# Mutating a minibinder against type II secretion system protein H

The target is type II secretion system protein H from a Gemmatimonadaceae bacterium.

Target sequence: MAIIGLLTAISAPRASAFLDGIAVQGASSDAFAIFSSARNAAVNGAAQATVEIDTLRVTMTARLKTDTILKRELGRVHDVKLSTSRPSITFSASGMGYGAGNLTLVIRRGRAVDSLFVSRLGRVRH

Starting binder sequence: DNKEEEQFKKVAYEFYIELKKQREYSGPSKERIRKMMRQFEDFLEEQGASKEEIEDIKKFLDELL

A model of the two together, with the target as the first chain:
Amino acid sequence: MAIIGLLTAISAPRASAFLDGIAVQGASSDAFAIFSSARNAAVNGAAQATVEIDTLRVTMTARLKTDTILKRELGRVHDVKLSTSRPSITFSASGMGYGAGNLTLVIRRGRAVDSLFVSRLGRVRH
Amino acid sequence: DNKEEEQFKKVAYEFYIELKKQREYSGPSKERIRKMMRQFEDFLEEQGASKEEIEDIKKFLDELL
């Protein structure tokens, strides 16, 4: 009984950690796409685009002016949590960040963590 | 042996559920899907799965997808 339970427990923690990593990667890819889409929309539409990060509802929303162009419910889909240095970032028509400077987004599930960085020049990187 | 196979199949099903959720909601590229599948294969190798077992698990996943 105890030996069988031990072997299963050892395998189960590694499987959970692996799946947490896969989920964080998916959420990170979605977040990257939202920042990129907002920036591209700002350039193509010659207008401001804003990405709003809601850490309570665990969502990210991109808007061109007042129109929502993309929304992702990262918490519902990926079971992740979000932390952010700023609640939003706005891209100008030049594609550069407007106002408050850079933004750091941290995406977590279990022990899996990934970070995205948005520079004042509008560049998104890990 | 049989218990290890059952554990790998259980993990494969949980991976399939996660992959299905991402495909249905996020619409990832085929390249990202291939990367996820490779990561799963590497994980199985790290857990001691043989190449034959990995191929059997991949066939199991293909039947679900």

All structures and effects on binding described here are computed, and none has been tested experimentally.

## 1. Positions 11 and 40

The first variant has alanine in place of the binder's Val11 and leucine in place of Phe40. Per the model, binding falls far below the baseline, here the starting design. Val11 rests against target Ala15, which the shorter alanine hardly reaches, while Leu40 still meets target Phe18 but offers no aromatic ring. Either mutation could weaken hydrophobic packing, and neither is kept.

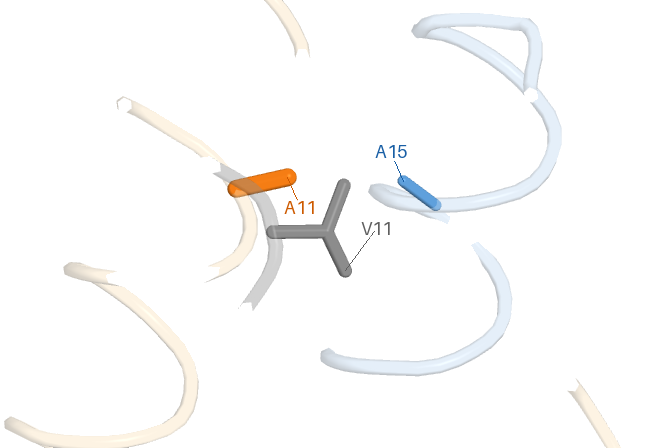
Alanine (orange) in place of Val11 (gray) near target Ala15 (blue), with the old binder laid onto the new pose. In every panel, a dashed line is a polar contact in that particular model; only those that persist from model to model count as bonds in the text.

## 2. Position 36

Bearing phenylalanine in place of Met36, the binder is predicted to bind more strongly. The methionine, on the binder's second helix, only grazes target Ile22, whereas the ring lies against both Ile22 and Gln25, probably filling the space better. The pose also shifts: binder Phe8 and Val11 reach target Ile10, and binder Gln39 leaves target Ile22. This variant becomes the baseline.

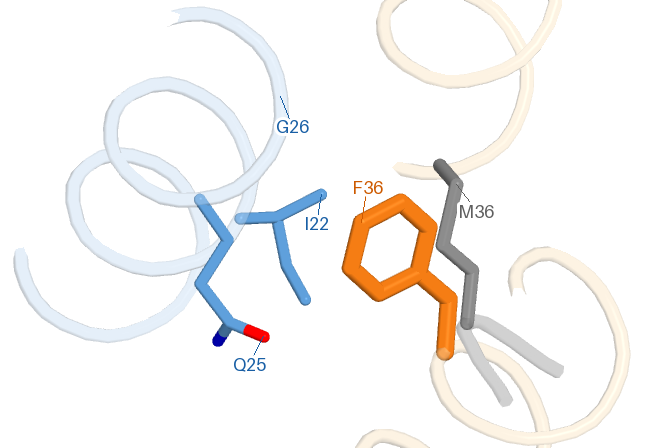
Phenylalanine in place of Met36, with target Ile22, Gln25 and Gly26.

## 3. Positions 4 and 40

Next come glycine in place of Glu4 and tryptophan in place of Phe40. The predicted verdict is a large loss. No reliable pose emerges, so the new contacts are unknown. Tryptophan may be too bulky where Phe40 meets target Phe18. Glu4 only brushes target Thr8 and Ala9, but a flexible glycine could loosen the binder's first helix. The baseline stands.

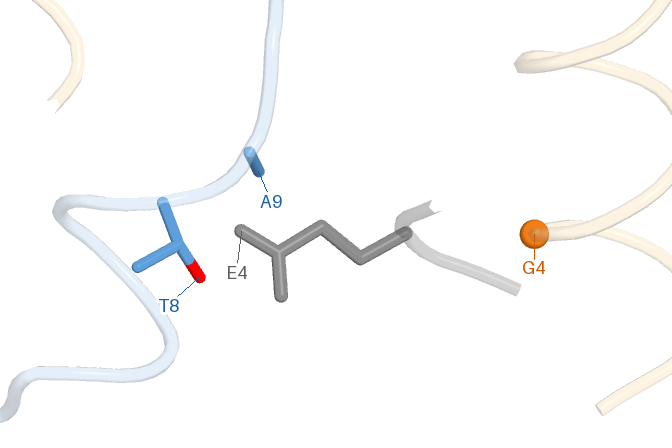
Glycine in place of Glu4 near target Thr8 and Ala9, with the variant laid onto the earlier pose.

## 4. Positions 22 and 36

With isoleucine in place of the binder's Gln22 and tryptophan in place of Phe36, modeled binding moves sharply downward. The variant cannot be placed with confidence and is dropped. In the baseline, Gln22 hydrogen-bonds to the backbone of target Ile22 and leans on target His78. An isoleucine side chain cannot form that bond, and tryptophan may overfill the site of Phe36 beside target Ile22 and Gln25.

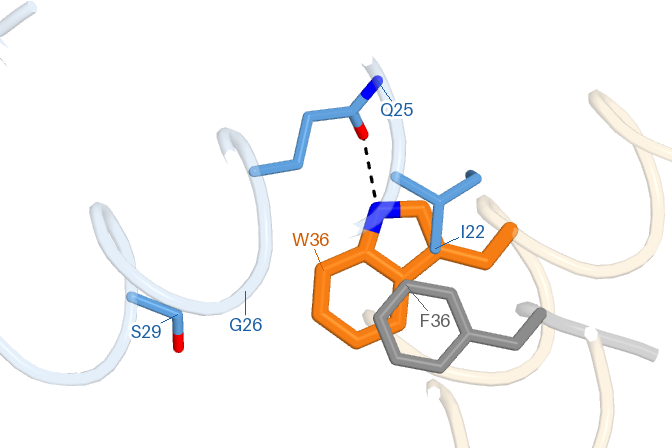
Tryptophan in place of Phe36, with target Ile22, Gln25, Gly26 and Ser29.

## 5. Positions 18 and 25

Carrying methionine in place of Glu18 and glutamate in place of Tyr25, the binder is expected to bind about as strongly as before. Met18 adds target Leu19 to its position's contacts. Glu25 gives up the tyrosine's packing against target Arg72 but forms a salt bridge with target Arg76. Meanwhile, binder Gln22 loses its hydrogen bond to the target backbone. Gains and losses appear to cancel, and the baseline is unchanged.

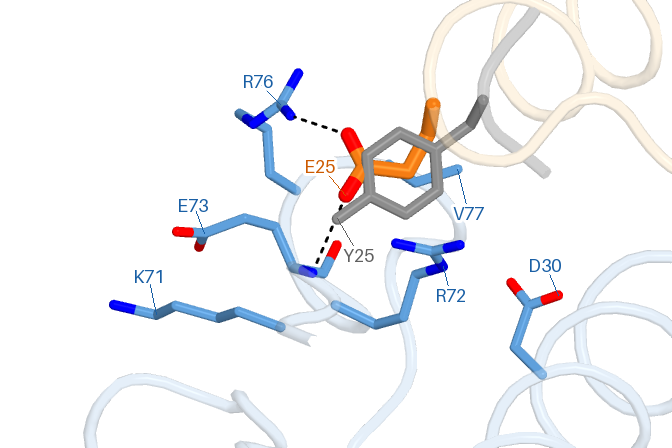
Glutamate in place of Tyr25, with target residues including Arg72, Glu73, Arg76 and Val77.

## 6. Position 32

This variant puts isoleucine in place of Arg32. The computed verdict is a large loss. The contacts do little to explain it, since the arginine only skims target Gln25 and Ser29 in this baseline, and isoleucine still skims Ser29. A positive charge may be useful near target Asp30, with which Arg32 pairs in variants 1 and 5. The arginine stays.

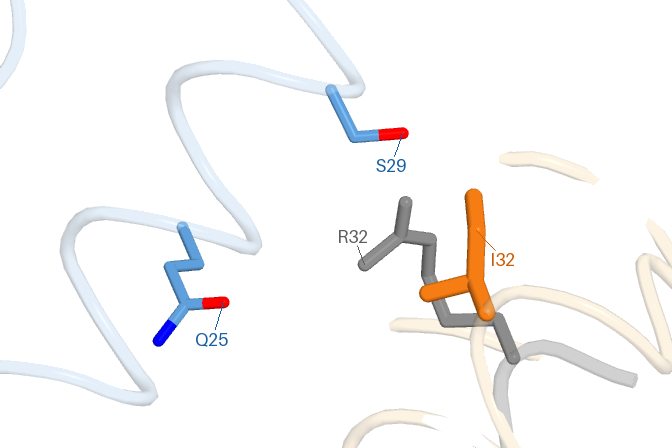
Isoleucine in place of Arg32, with target Gln25 and Ser29.

## 7. Positions 43 and 47

With tyrosine in place of Phe43 and glutamate in place of Gln47, predicted binding moves upward. Tyr43 preserves the ring's contacts with target Arg14, Ala15 and Phe18. Glu47 lies against Arg14 as the glutamine does, but its negative charge adds a salt bridge. That pairing plausibly outweighs the loss of the binder's packing around target Ile10, although the two mutations are not tested separately. Both enter the baseline.

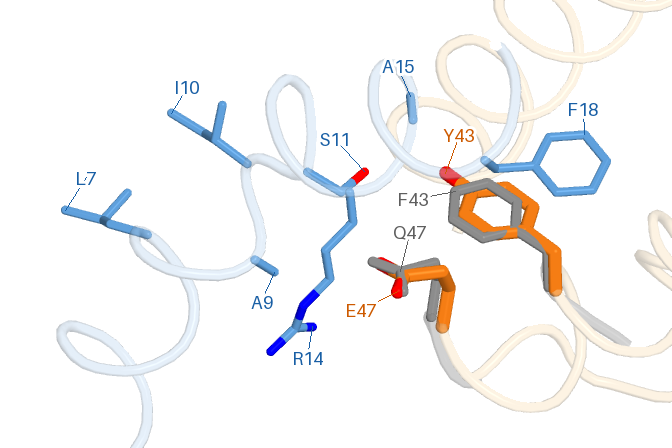
Tyrosine in place of Phe43 and glutamate in place of Gln47, with target residues including Ile10, Arg14, Ala15 and Phe18.

## 8. Positions 18 and 25

Given methionine in place of Glu18 and glutamate in place of Tyr25, the updated binder is predicted to bind with essentially unchanged strength. Met18 again reaches target Leu19, and Glu25 pairs with target Arg76, this time retaining contact with Arg72. However, binder Lys21 and Gln22 lose their hydrogen bonds to the backbone of target Val77 and Ile22, respectively. The exchange again seems even, and the pair is not adopted.

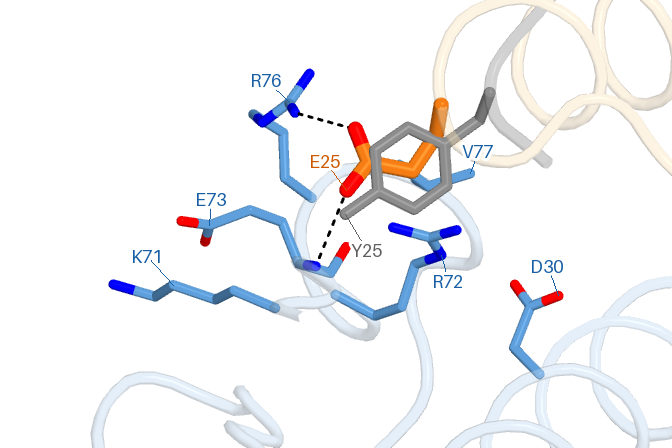
Glutamate in place of Tyr25, with target residues including Asp30, Arg72, Glu73 and Arg76.

## 9. Positions 6 and 22

Here the binder receives lysine in place of Glu6 and methionine in place of Gln22. The modeled verdict is a loss. Position 6 has no lasting contact with the target in either form. Met22 touches target Ile22 and Gly26 but forfeits the glutamine's bond to the Ile22 backbone and its contact with target His78, making it the likelier cause. Both mutations are discarded.

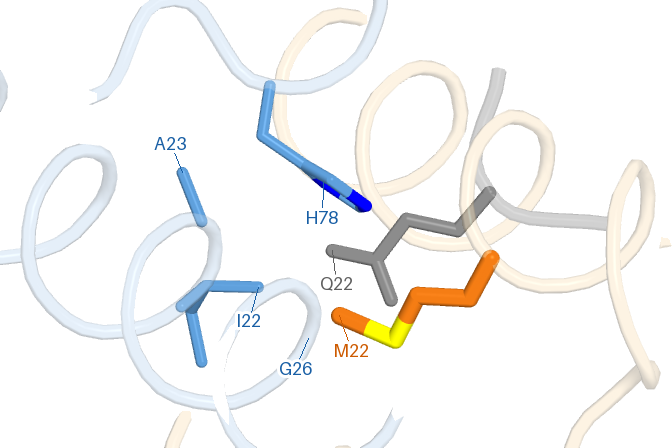
Methionine in place of Gln22, with target Ile22, Ala23, Gly26 and His78.

## 10. Positions 11 and 25

With threonine in place of Val11 and glutamate in place of Tyr25, computed binding drops steeply. The pose shifts, Thr11 leaves target Ala15, and Glu25 retains none of the tyrosine's contacts with target Arg72, Glu73 and Val77. Because Glu25 is tolerated alongside Met18, suspicion falls on threonine, which brings a hydroxyl to a nonpolar contact. Glu25 might instead depend on Met18 for compensation. The baseline holds.

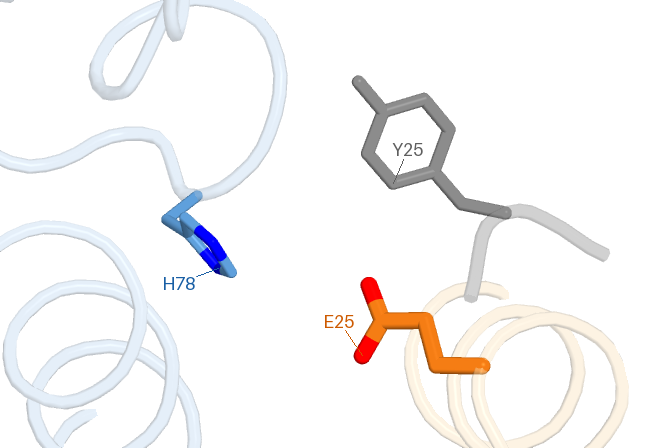
Glutamate in place of Tyr25 near target His78, with the old binder laid onto the new pose.

## 11. Positions 17 and 28

Bearing lysine in place of Ile17 and methionine in place of Pro28, the binder is expected to bind more strongly. Neither position steadily touches the target before or after, so the contacts do not explain the gain. Lysine may suit the first helix better than the beta-branched isoleucine, or removing proline may relax the loop. Both mutations are carried forward.

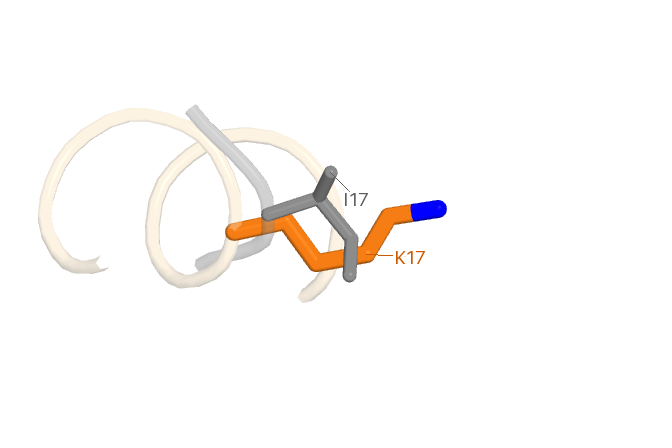
Lysine in place of Ile17, with no target residue close enough to be drawn.

## 12. Positions 19 and 26

The binder now takes valine in place of Leu19 and asparagine in place of Ser26. The predicted verdict is a loss. Asn26 keeps the serine's hydrogen bond to target Asp30 and adds one to target Arg72, while Val19 loses only a glancing contact with target Ile22. These contacts alone do not account for the decline, which may reflect valine's poorer fit within a helix. Neither mutation is retained.

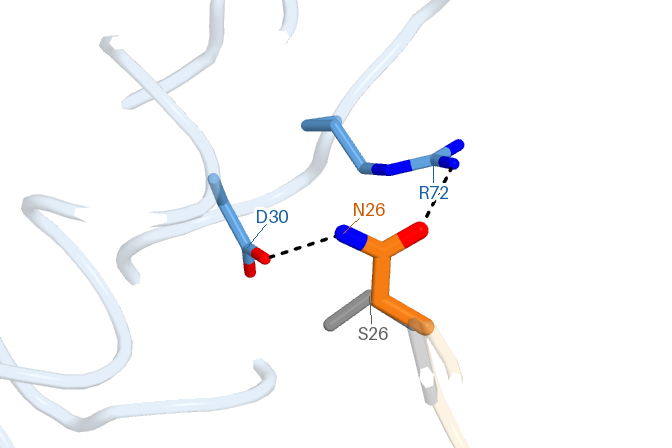
Asparagine in place of Ser26, with target Asp30 and Arg72.

## 13. Positions 32 and 40

With glutamate in place of Arg32 and leucine in place of Phe40, binding in the model moves far downward. No dependable pose is found, and the baseline remains. There, Arg32 hydrogen-bonds to target Ser29 and Phe40 sits against target Phe18. Glutamate could be repelled by target Asp30, and leucine may cover Phe18 less well, but their effects cannot be separated.

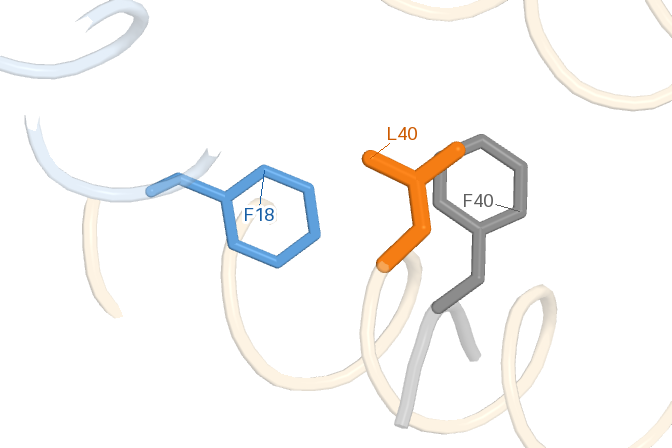
Leucine in place of Phe40, with target Phe18.

## 14. Position 32

Carrying glutamine in place of Arg32, the binder is predicted to bind less strongly. The hydrogen bond to target Ser29 disappears, and the shorter, neutral glutamine finds no steady partner. Together with variants 6 and 13, this suggests that polarity alone is insufficient and that arginine's reach or charge matters. Arg32 is kept.

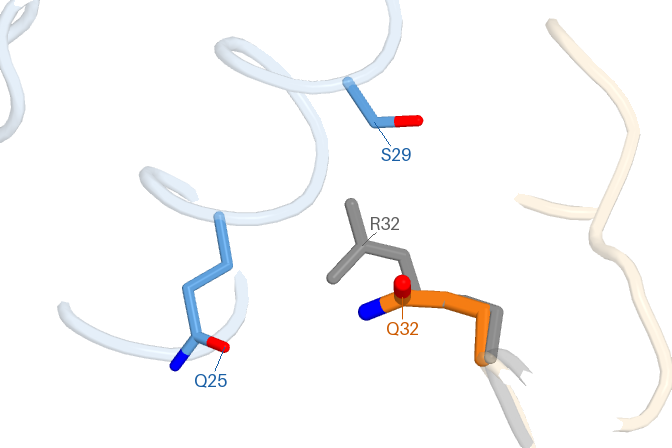
Glutamine in place of Arg32, with target Gln25 and Ser29.

## 15. Positions 11 and 15

This variant combines threonine in place of Val11 with leucine in place of Phe15. The computed verdict is a large loss. With no trustworthy pose, only the baseline offers clues: Val11 contacts target Ala15, and Phe15 spans target Phe18 and Ile22. Making one side chain more polar and the other smaller probably erodes this hydrophobic patch. The variant is set aside.

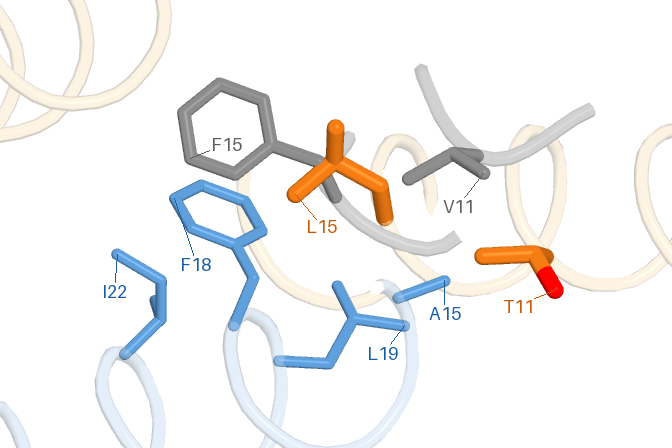
Leucine in place of Phe15 and threonine in place of Val11, laid onto the earlier pose beside target Ala15, Phe18, Leu19 and Ile22.

## 16. Position 22

With methionine in place of Gln22 as the binder's only mutation, predicted binding moves downward. As in variant 9, contact with target Ile22 and Gly26 replaces the backbone hydrogen bond and the packing against target His78. Nearby, binder Glu18 trades its packing for a salt bridge with target Arg109. Methionine is therefore unfavorable by itself, probably because it lacks glutamine's amide, and the baseline is retained.

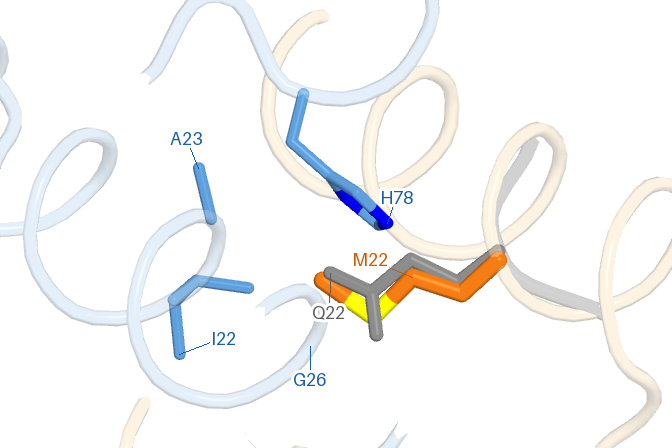
Methionine in place of Gln22, beside target Ile22, Ala23, Gly26 and His78.

## The resulting design and what the target favors

The best design is variant 11, predicted to bind far better than the starting binder, with a confidently modeled interface. It carries five mutations: Lys17, Met28, Phe36, Tyr43 and Glu47.

Final binder sequence: DNKEEEQFKKVAYEFYKELKKQREYSGMSKERIRKFMRQFEDYLEEEGASKEEIEDIKKFLDELL

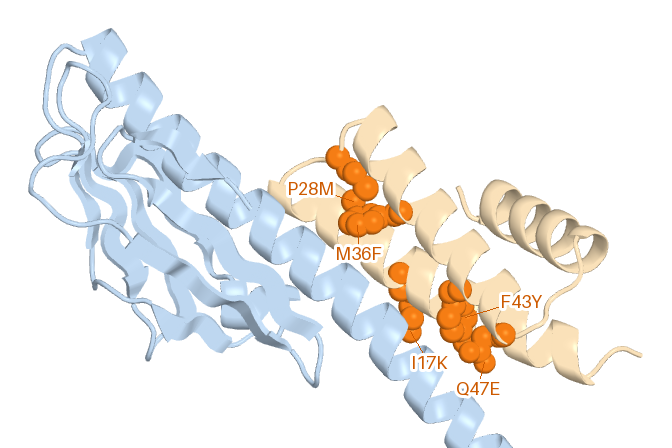
The whole final complex, with the target pale blue, the binder pale orange and the side chains that differ from the start as orange spheres.

The predictions favor a closely fitted hydrophobic face against the target helix bearing Ala15, Phe18 and Ile22. The binder supplies it with valine at position 11 and aromatic rings at 15, 36, 40 and 43. Of these, Phe36 is the only one shown to bring a predicted gain by itself.

Around that face, the models favor specific polar partners. Binder Gln22 bonds to the target backbone, Ser26 to target Asp30, and Arg32 to target Ser29, while an acidic residue at 47 complements target Arg14. Binder positions 18 and 25 allow some latitude, accepting methionine and glutamate together without benefit. Lys17 and Met28 are favored as a pair despite making no steady contact with the target.

The predictions argue most directly against methionine at binder position 22 and against isoleucine or glutamine at 32. On the less certain evidence of paired mutations, they also discourage a smaller or more polar residue at 11, leucine at 15 or 40, and tryptophan at 36 or 40.